The target is a DUF6036 domain-containing protein from the Bacteroidota/Chlorobiota group.

Target sequence: MNSFEQTLFKLDEFCKDTSIKYAVVGGVAVISYDYQRTTKDIDITVLCKLEQIKEIHDKFVKEYQPVYDDSLNFFSRNFVLPLKDKITNVRIDVIAGLTIFDDTIISRRQRKKLGESEFYICTLEDLILYKLFASRHLDLGDVENLLIRNKNSIDKNYLVSTAEKFKELEREDIVKNLNKLLQDVK

Starting binder: MTREEMKQAVKKKLKSKRNHRLLDKWFAQEPSDETVNLVVSHLLDTPDSEESAFYLITAALMDNLAQ

Co-folded model of the target and the binder:
């Protein structure tokens, strides 16, 4: 079991033992859907209400090394908790899943295997929506590749109907980008 | 503090016009006093960026829309 698989295995066991509901997102999710890309970081979203930020932080920092000395304030202010596995040094970003979209990602999560490790991952459709929602470092190339490689299995109706909900948040860009990519993939 | 005073305090801290509009929309949905106090105290505690504030306001809006 390599360091990356070891960290994923331990993370799944940790979340189970602490009753934290999570789903892997980001680069690990992209690779899992048959897109060739190197990733160094594990990104997870966790089921979280605003009042639970301290509780979740304190659980993670008992077992993981925070990247920043003032990690509770960083988590509370940015809604991301950067960590390292203490043994493997593999980087983990824990995202406070505050939105109902995060709740949906976690409720729809799938069990996946990488080597001998098993862990929860977001659906392909939710990964696409997650990448379009992220305002920072949007990689439309990843979304295009996911759509191309999976065009016959993707639930396009779910993608479009879910993207429409972001109009209420002044994120019409999500709908525009999704529709353009769906059209280009044809 | 009244709801209006809390809303204006947050608007004074945030620069983004989009965040101001979304905040107005959220307050117009009349969330509970408990929710308002929690979200406002976090917004006043200074998300490090307008993007972090947007994420929290978005979470609050989505939660109300689902109810």
């Amino acid at each position: 079991m390599n360091s990356f698989e070891q960290t994923l295995f331990k993370l799944d066991e940790f979340c189970k033992d602490t009753s934290i509901k999570y789903a892997v997102v980001g680069g690990v999710a992209v690779i899992s859907y048959d897109y060739q890309r190197t990733t160094k970081d594990i990104d997870i979203t966790v089921l979280c209400k605003l009042e639970q930020i301290k509780e979740i932080h304190d659980k993670f920092v008992k077992e993981y090394q925070p990247v920043y000395d003032d990690s509770l304030n960083f988590f509370s202010r940015n809604f991301v908790l950067p960590l390292k596995d203490k043994i493997t040094n593999v980087r983990i970003d824990v995202i406070a899943g505050l939105t109902i979209f995060d709740d949906t990602i976690i409720s729809r999560r799938q069990r996946k295997k990488l080597g001998e490790s098993e862990f929860y991952i977001c659906t392909l459709e939710d990964l696409i929506l997650y990448k379009l929602f992220a305002s920072r470092h949007l990689d439309l190339g990843d979304v295009e590749n996911l759509l191309i490689r999976n065009k016959n299995s993707i639930d396009k109706n779910y993608l479009v109907s879910t993207a429409e909900k972001f109009k209420e948040l002044e994120r019409e860009d999500i709908v525009k980008n999704l529709n353009k990519l769906l059209q280009d993939v044809k | 503090m009244t709801r209006e005073e809390m809303k204006q305090a947050v608007k004074k801290k945030l620069k983004s016009k989009r965040n101001h509009r979304l905040l107005d929309k959220w307050f117009a949905q009349e969330p509970s006093d408990e929710t308002v106090n929690l979200v406002v105290s976090h917004l006043l505690d200074t998300p490090d960026s307008e993007e972090s504030a947007f994420y929290l306001i978005t979470a609050a809006l989505m939660d109300n829309l689902a109810q």

All structures and changes in binding described here came from prediction, not from measurement.

## Step 1: H42L+L56F

Binder H42, in helix 3, rested on target L50, while L56, in helix 4, touched target L50 and F79. The pair was strongly disfavored by the calculation, and the starting design remained the running best. No reliable bound structure emerged. A ring at 56 may have crowded the site, but the edits could not be separated.

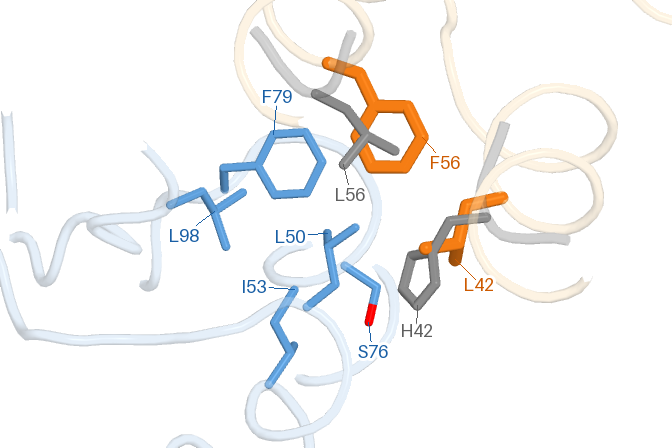
H42L+L56F near target L50, I53, S76, F79 and L98, with old side chains gray, new ones orange and target residues blue. Dashes in these pictures mark polar contacts in a single prediction; the discussion ignores those that don't recur across predictions.

## Step 2: M62I

M62, in helix 4, lay against target T99, I100, F166 and L169. The calculation disfavored isoleucine, so it was dropped. I62 kept the other contacts but lost F166, suggesting that a shorter, branched side chain lacked methionine's reach.

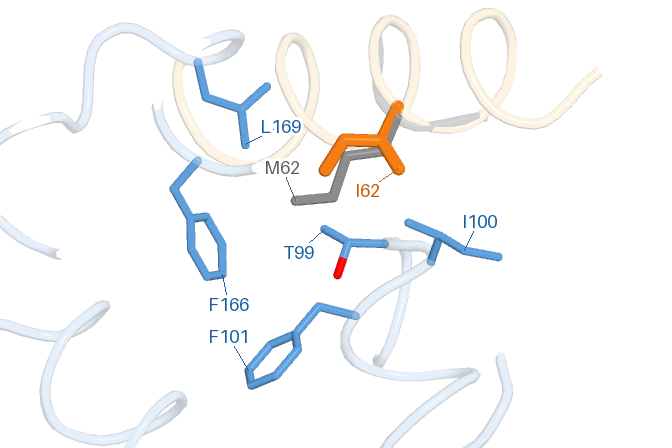
M62I with target T99, I100, F101, F166 and L169.

## Step 3: R18Y

R18, in helix 2, touched target E170 and sat near the like charge of target R171. Tyrosine was disfavored and not kept. It contacted both residues and hydrogen-bonded to the target's L169 backbone, but binder K25 lost its salt bridge to target E168 and binder L22 left E170. Those losses may have outweighed any relief from charge repulsion.

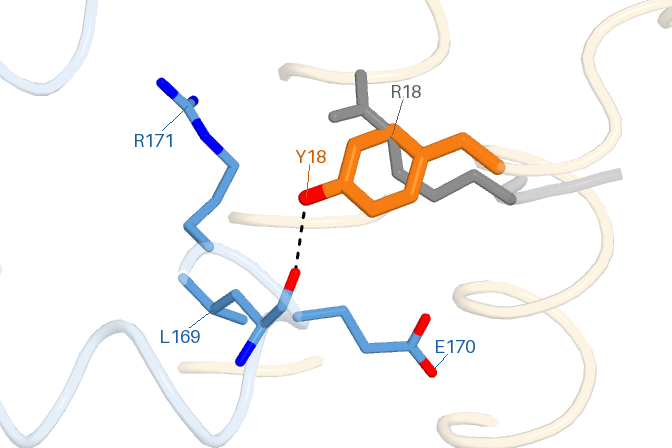
R18Y beside target L169, E170 and R171.

## Step 4: T46D+L56F

T46, in helix 3, only grazed target R77, and L56 sat against target L50 and F79. This combination was heavily disfavored and discarded. Again the complex could not be modelled with confidence. L56F was common to both such cases, which made it a suspect, though it was never tested alone.

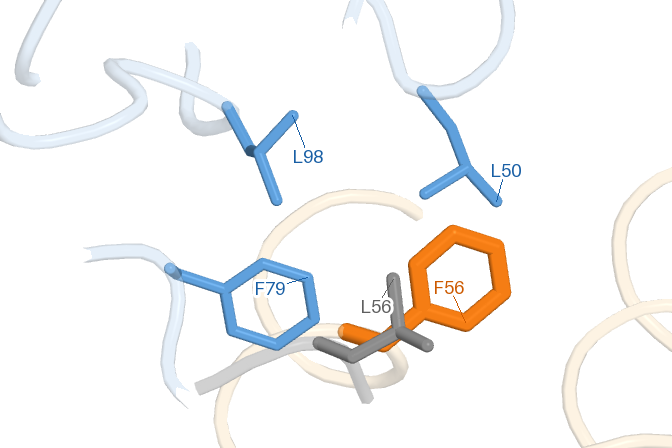
L56F among target L50, F79 and L98.

## Step 5: L56M

This time L56, the neighbor of target L50 and F79, was changed by itself. The calculation disfavored methionine, and leucine stayed. M56 touched the same residues, and binder P47 gained a contact with target R77, so the contacts did not explain the result. Leucine's shape may simply have fitted better.

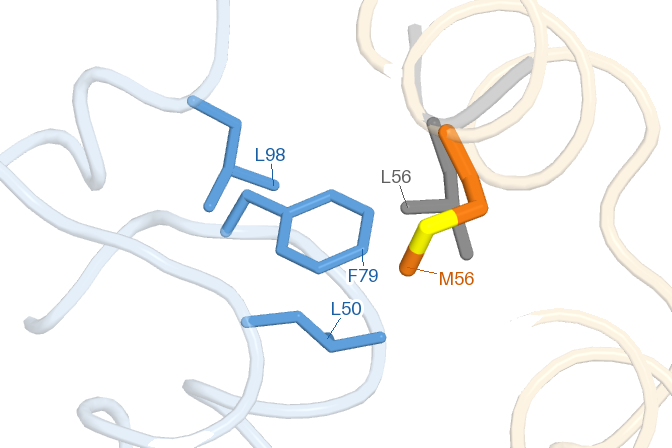
L56M with target L50, F79 and L98.

## Step 6: S52Y+A59R

In helix 4, S52 hydrogen-bonded to the backbone of target R77 and touched F79, while A59 lay against target L98 and T99. The edits were strongly disfavored, leaving the running best unchanged. No dependable binding arrangement was found. Both put a large side chain where a small one had faced the target, so either could have caused crowding.

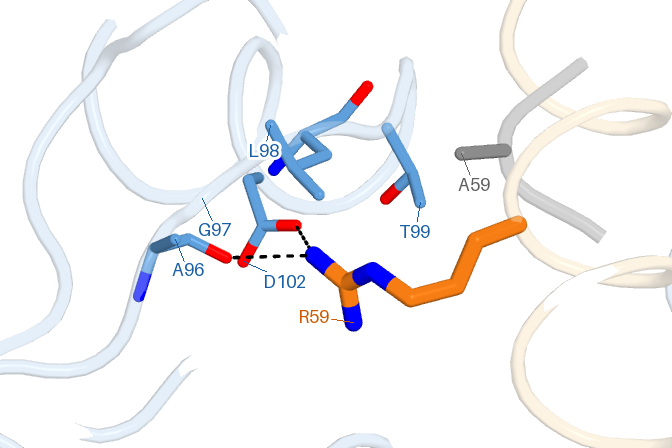
A59R by target A96, G97, L98, T99 and D102.

## Step 7: T58N+A59I

T58, in helix 4, contacted target F133 and L169, and A59 contacted target L98 and T99. The calculation disfavored this pair by a wide margin, and it was set aside. N58 lost F133. I59 kept its partners, but binder S52 and Y55 lost their hydrogen bonds to the target backbone at R77 and A96, respectively. Extra bulk at 59 may have displaced the helix, although T58N could also have contributed.

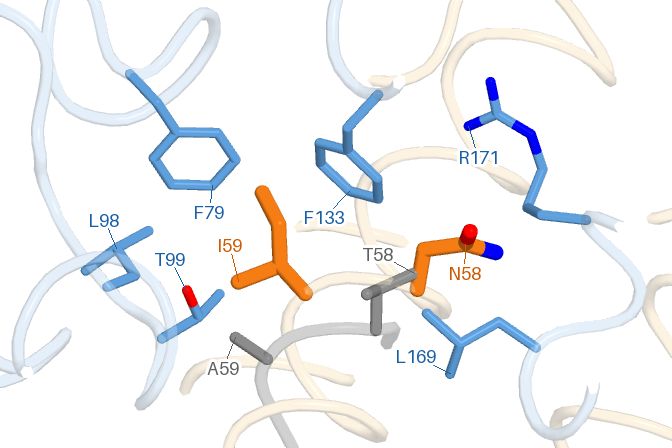
T58N+A59I with target F79, L98, T99, F133, L169 and R171.

## Step 8: H42F

The only target partner of H42 was L50. Phenylalanine was favored by the calculation and entered the running best. F42 kept that contact and extended to target I53, S76 and F79, while binder F54 picked up target F133. A larger, nonpolar ring probably covered this mostly hydrophobic patch better than histidine had.

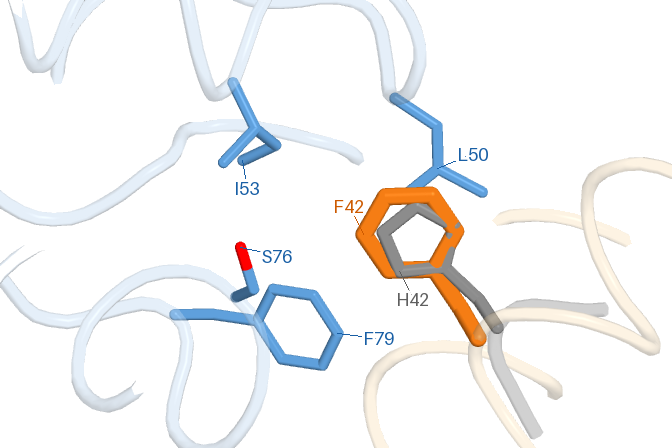
H42F against target L50, I53, S76 and F79.

## Step 9: P47L+F54E

P47, in the loop before helix 4, touched target R77, and F54, within that helix, lay on target F133 and R171. The calculation favored the pair, and both were carried forward. L47 reached target F79 as well as R77, whereas E54 barely met R171. Binder T46 took over from F42 in touching target S76, and binder K25 formed a salt bridge with target E170. Added nonpolar cover on F79 was a plausible reason, as was an acid near the target's arginines, but neither edit was isolated.

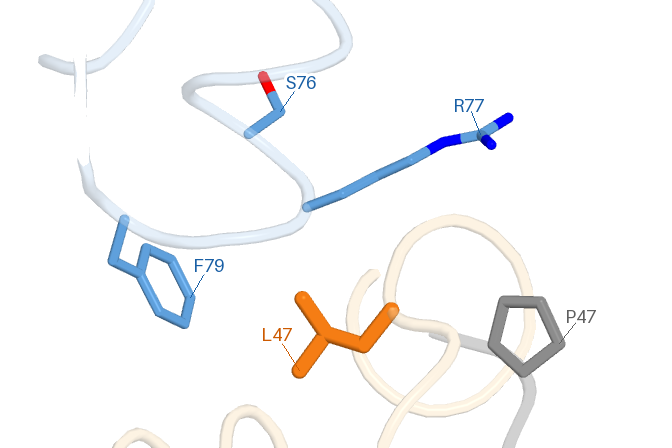
P47L near target S76, R77 and F79, with the old binder superimposed on the new pose.

## Step 10: R18Y+L38F

R18 now touched target R136 and E170, close to the positive charges of R136 and R171. L38, in helix 3, contacted target L50 and E51. Together the edits were disfavored, and neither was retained. F38 found no new partners. Y18 touched R136 and bonded to the target's L169 backbone, but binder L22 lost target L169 and E170, and binder Y55 lost F133. As in step 3, tyrosine may have unsettled the packing of helix 2.

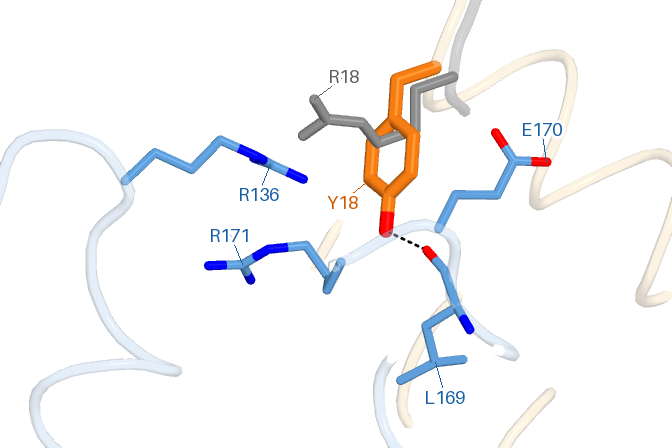
R18Y with target R136, L169, E170 and R171.

## Step 11: E51L+L56V

Binder E51, in helix 4, had initially formed a salt bridge with target R136 but now just brushed A134. L56 still touched target L50 and F79. The calculation disfavored the pair, so the running best stood. L51 had no stable target contact, V56 kept leucine's partners, and binder Y55 lost its hydrogen bond to target D102. Valine may have underfilled the site, or the missing acid may have mattered.

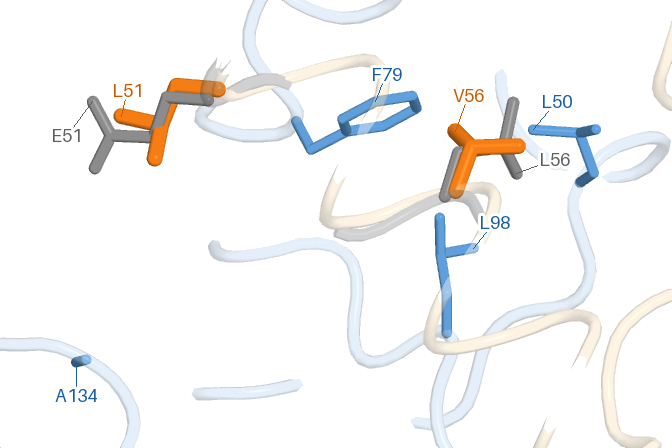
E51L+L56V near target L50, F79, L98 and A134.

## Step 12: S52A

S52 supplied a hydrogen bond to the target's R77 backbone and rested on F79. Alanine was neither favored nor disfavored to any clear degree, and serine stayed. A52 kept the F79 contact without the hydrogen bond, which suggested that the bond added little and that another small residue could serve.

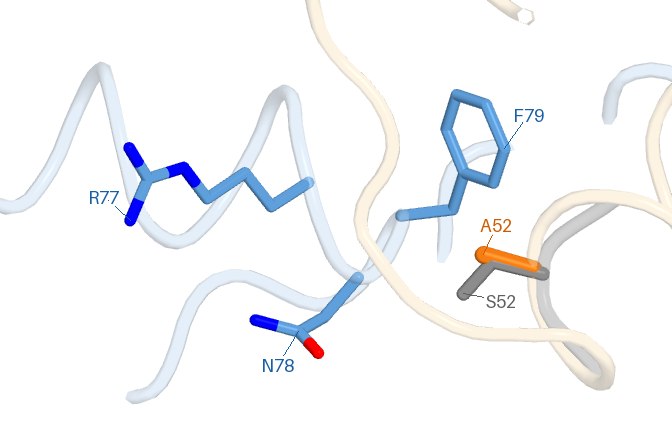
S52A beside target R77, N78 and F79.

## Step 13: L65K

L65, in the binder's C-terminal tail, touched target L169. The calculation was essentially indifferent to lysine, which was not adopted. K65 traded that contact for a salt bridge with target E168, apparently an even exchange.

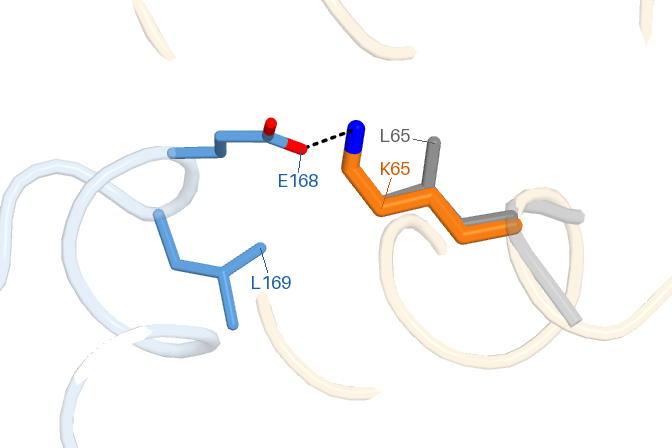
L65K with target E168 and L169.

## Step 14: A59N

A59, facing target L98 and T99, was now edited alone. Asparagine was sharply disfavored and rejected. It retained both contacts and even hydrogen-bonded to the T99 backbone, so lost contacts were not the explanation. Together with the arginine and isoleucine variants, this pointed to a site with little room beyond a methyl group.

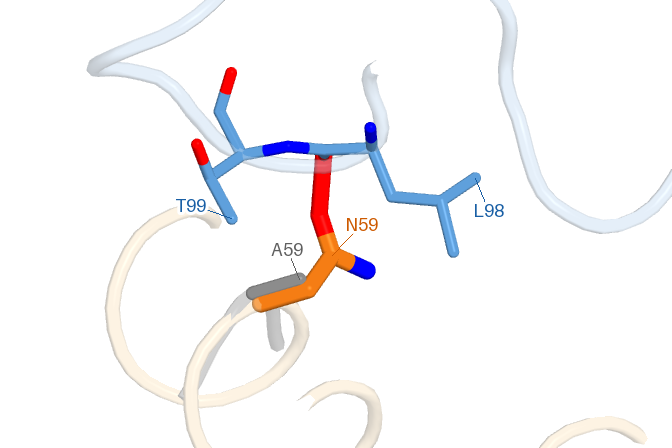
A59N against target L98 and T99.

## Step 15: F42I+L61V

F42 was touching target L50 and F79, and L61, in helix 4, was touching target L169. The calculation disfavored these smaller residues, and the running best was kept. V61 still met L169, but I42 lost F79. Nearby, binder T46 lost target S76, and binder L47 and S52 lost their links to target R77. New salt bridges, from binder R18 to target D173 and binder E54 to target R171, evidently did not compensate. Losing the ring was a likely cause, though L61V may have shared in it.

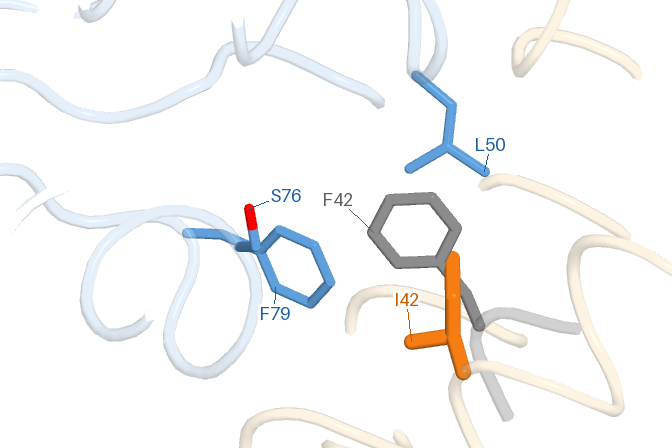
F42I with target L50, S76 and F79.

## Step 16: E54D+L65V

E54 made only glancing contact with target R171, and L65 lay on target L169. This pair was favored, and both edits joined the running best. D54 had no consistent target partner. V65 turned up at a different site, touching target L50 and forming a backbone-to-backbone hydrogen bond with it. Binder F42 regained target I53, while binder L22 and M62 lost L169. The relocated tail may have supplied the predicted gain, but which edit was responsible remained unknown.

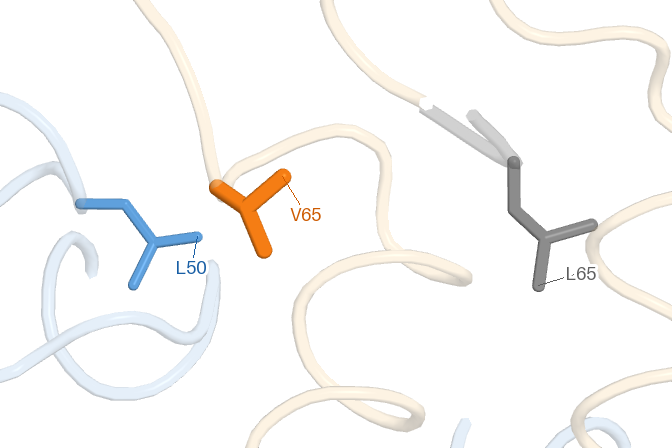
L65V near target L50, with the old binder superimposed on the new pose.

## Step 17: F42L+N64D

F42 covered target L50, I53 and F79. N64, in the tail, hydrogen-bonded to target K49 and D103 and to the backbone of L98 and T99, and also lay against T99 and I100. The calculation disfavored the pair, and it was dropped. L42 kept only L50, D64 made no lasting contact, and binder V65 lost its backbone bond to L50. Aspartate lacks asparagine's side-chain hydrogen bond donor and could have been repelled by D103, but the lost ring at 42 was an equally plausible cause.

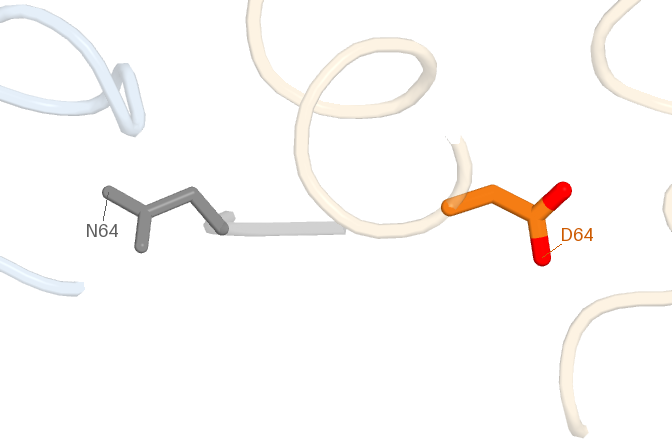
N64D, with the old binder superimposed on the new pose and no target residue near enough to draw.

## The overall best design

The best design came from step 16 and differed from the start by H42F+P47L+F54D+L65V. It was strongly favored over the start by the calculation, and its interface was predicted with confidence.

Final binder: MTREEMKQAVKKKLKSKRNHRLLDKWFAQEPSDETVNLVVSFLLDTLDSEESADYLITAALMDNVAQ

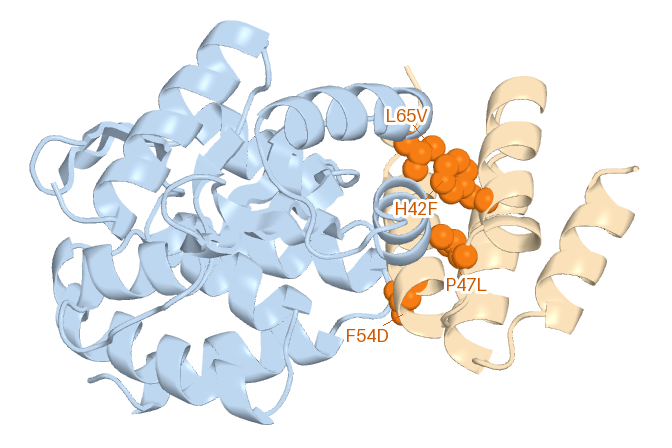
The whole final complex, with the target pale blue, the binder pale orange and side chains that differ from the start as orange spheres.

## What this target wants

The predictions favored nonpolar coverage of the target's L50, I53 and F79 patch. Phenylalanine at binder position 42 was the only isolated gain, and it shared the patch with binder L38, L47 and L56. Every design that replaced L56 fared worse.

Along helix 4, the favored designs kept a small residue at 52, alanine at 59 and the long methionine at 62. Binder Y55, never edited, sat centrally, touching target F79, L98, T99 and F133 and hydrogen-bonding to D102 and the A96 and L98 backbone. Position 54 accepted an acid and did not appear to need its ring.

At the edges, binder R21 and K25 paired with target E170, and binder E51 with target R136. The predictions preferred arginine to tyrosine at 18, despite nearby positive charge. In the tail, they favored a design with hydrogen-bonding asparagine at 64 and valine at 65, though neither was tested in isolation.

The predictions argued most strongly against enlarging position 59, and against designs with phenylalanine at 56. An extra hydrogen bond or salt bridge was not enough by itself to make a design better.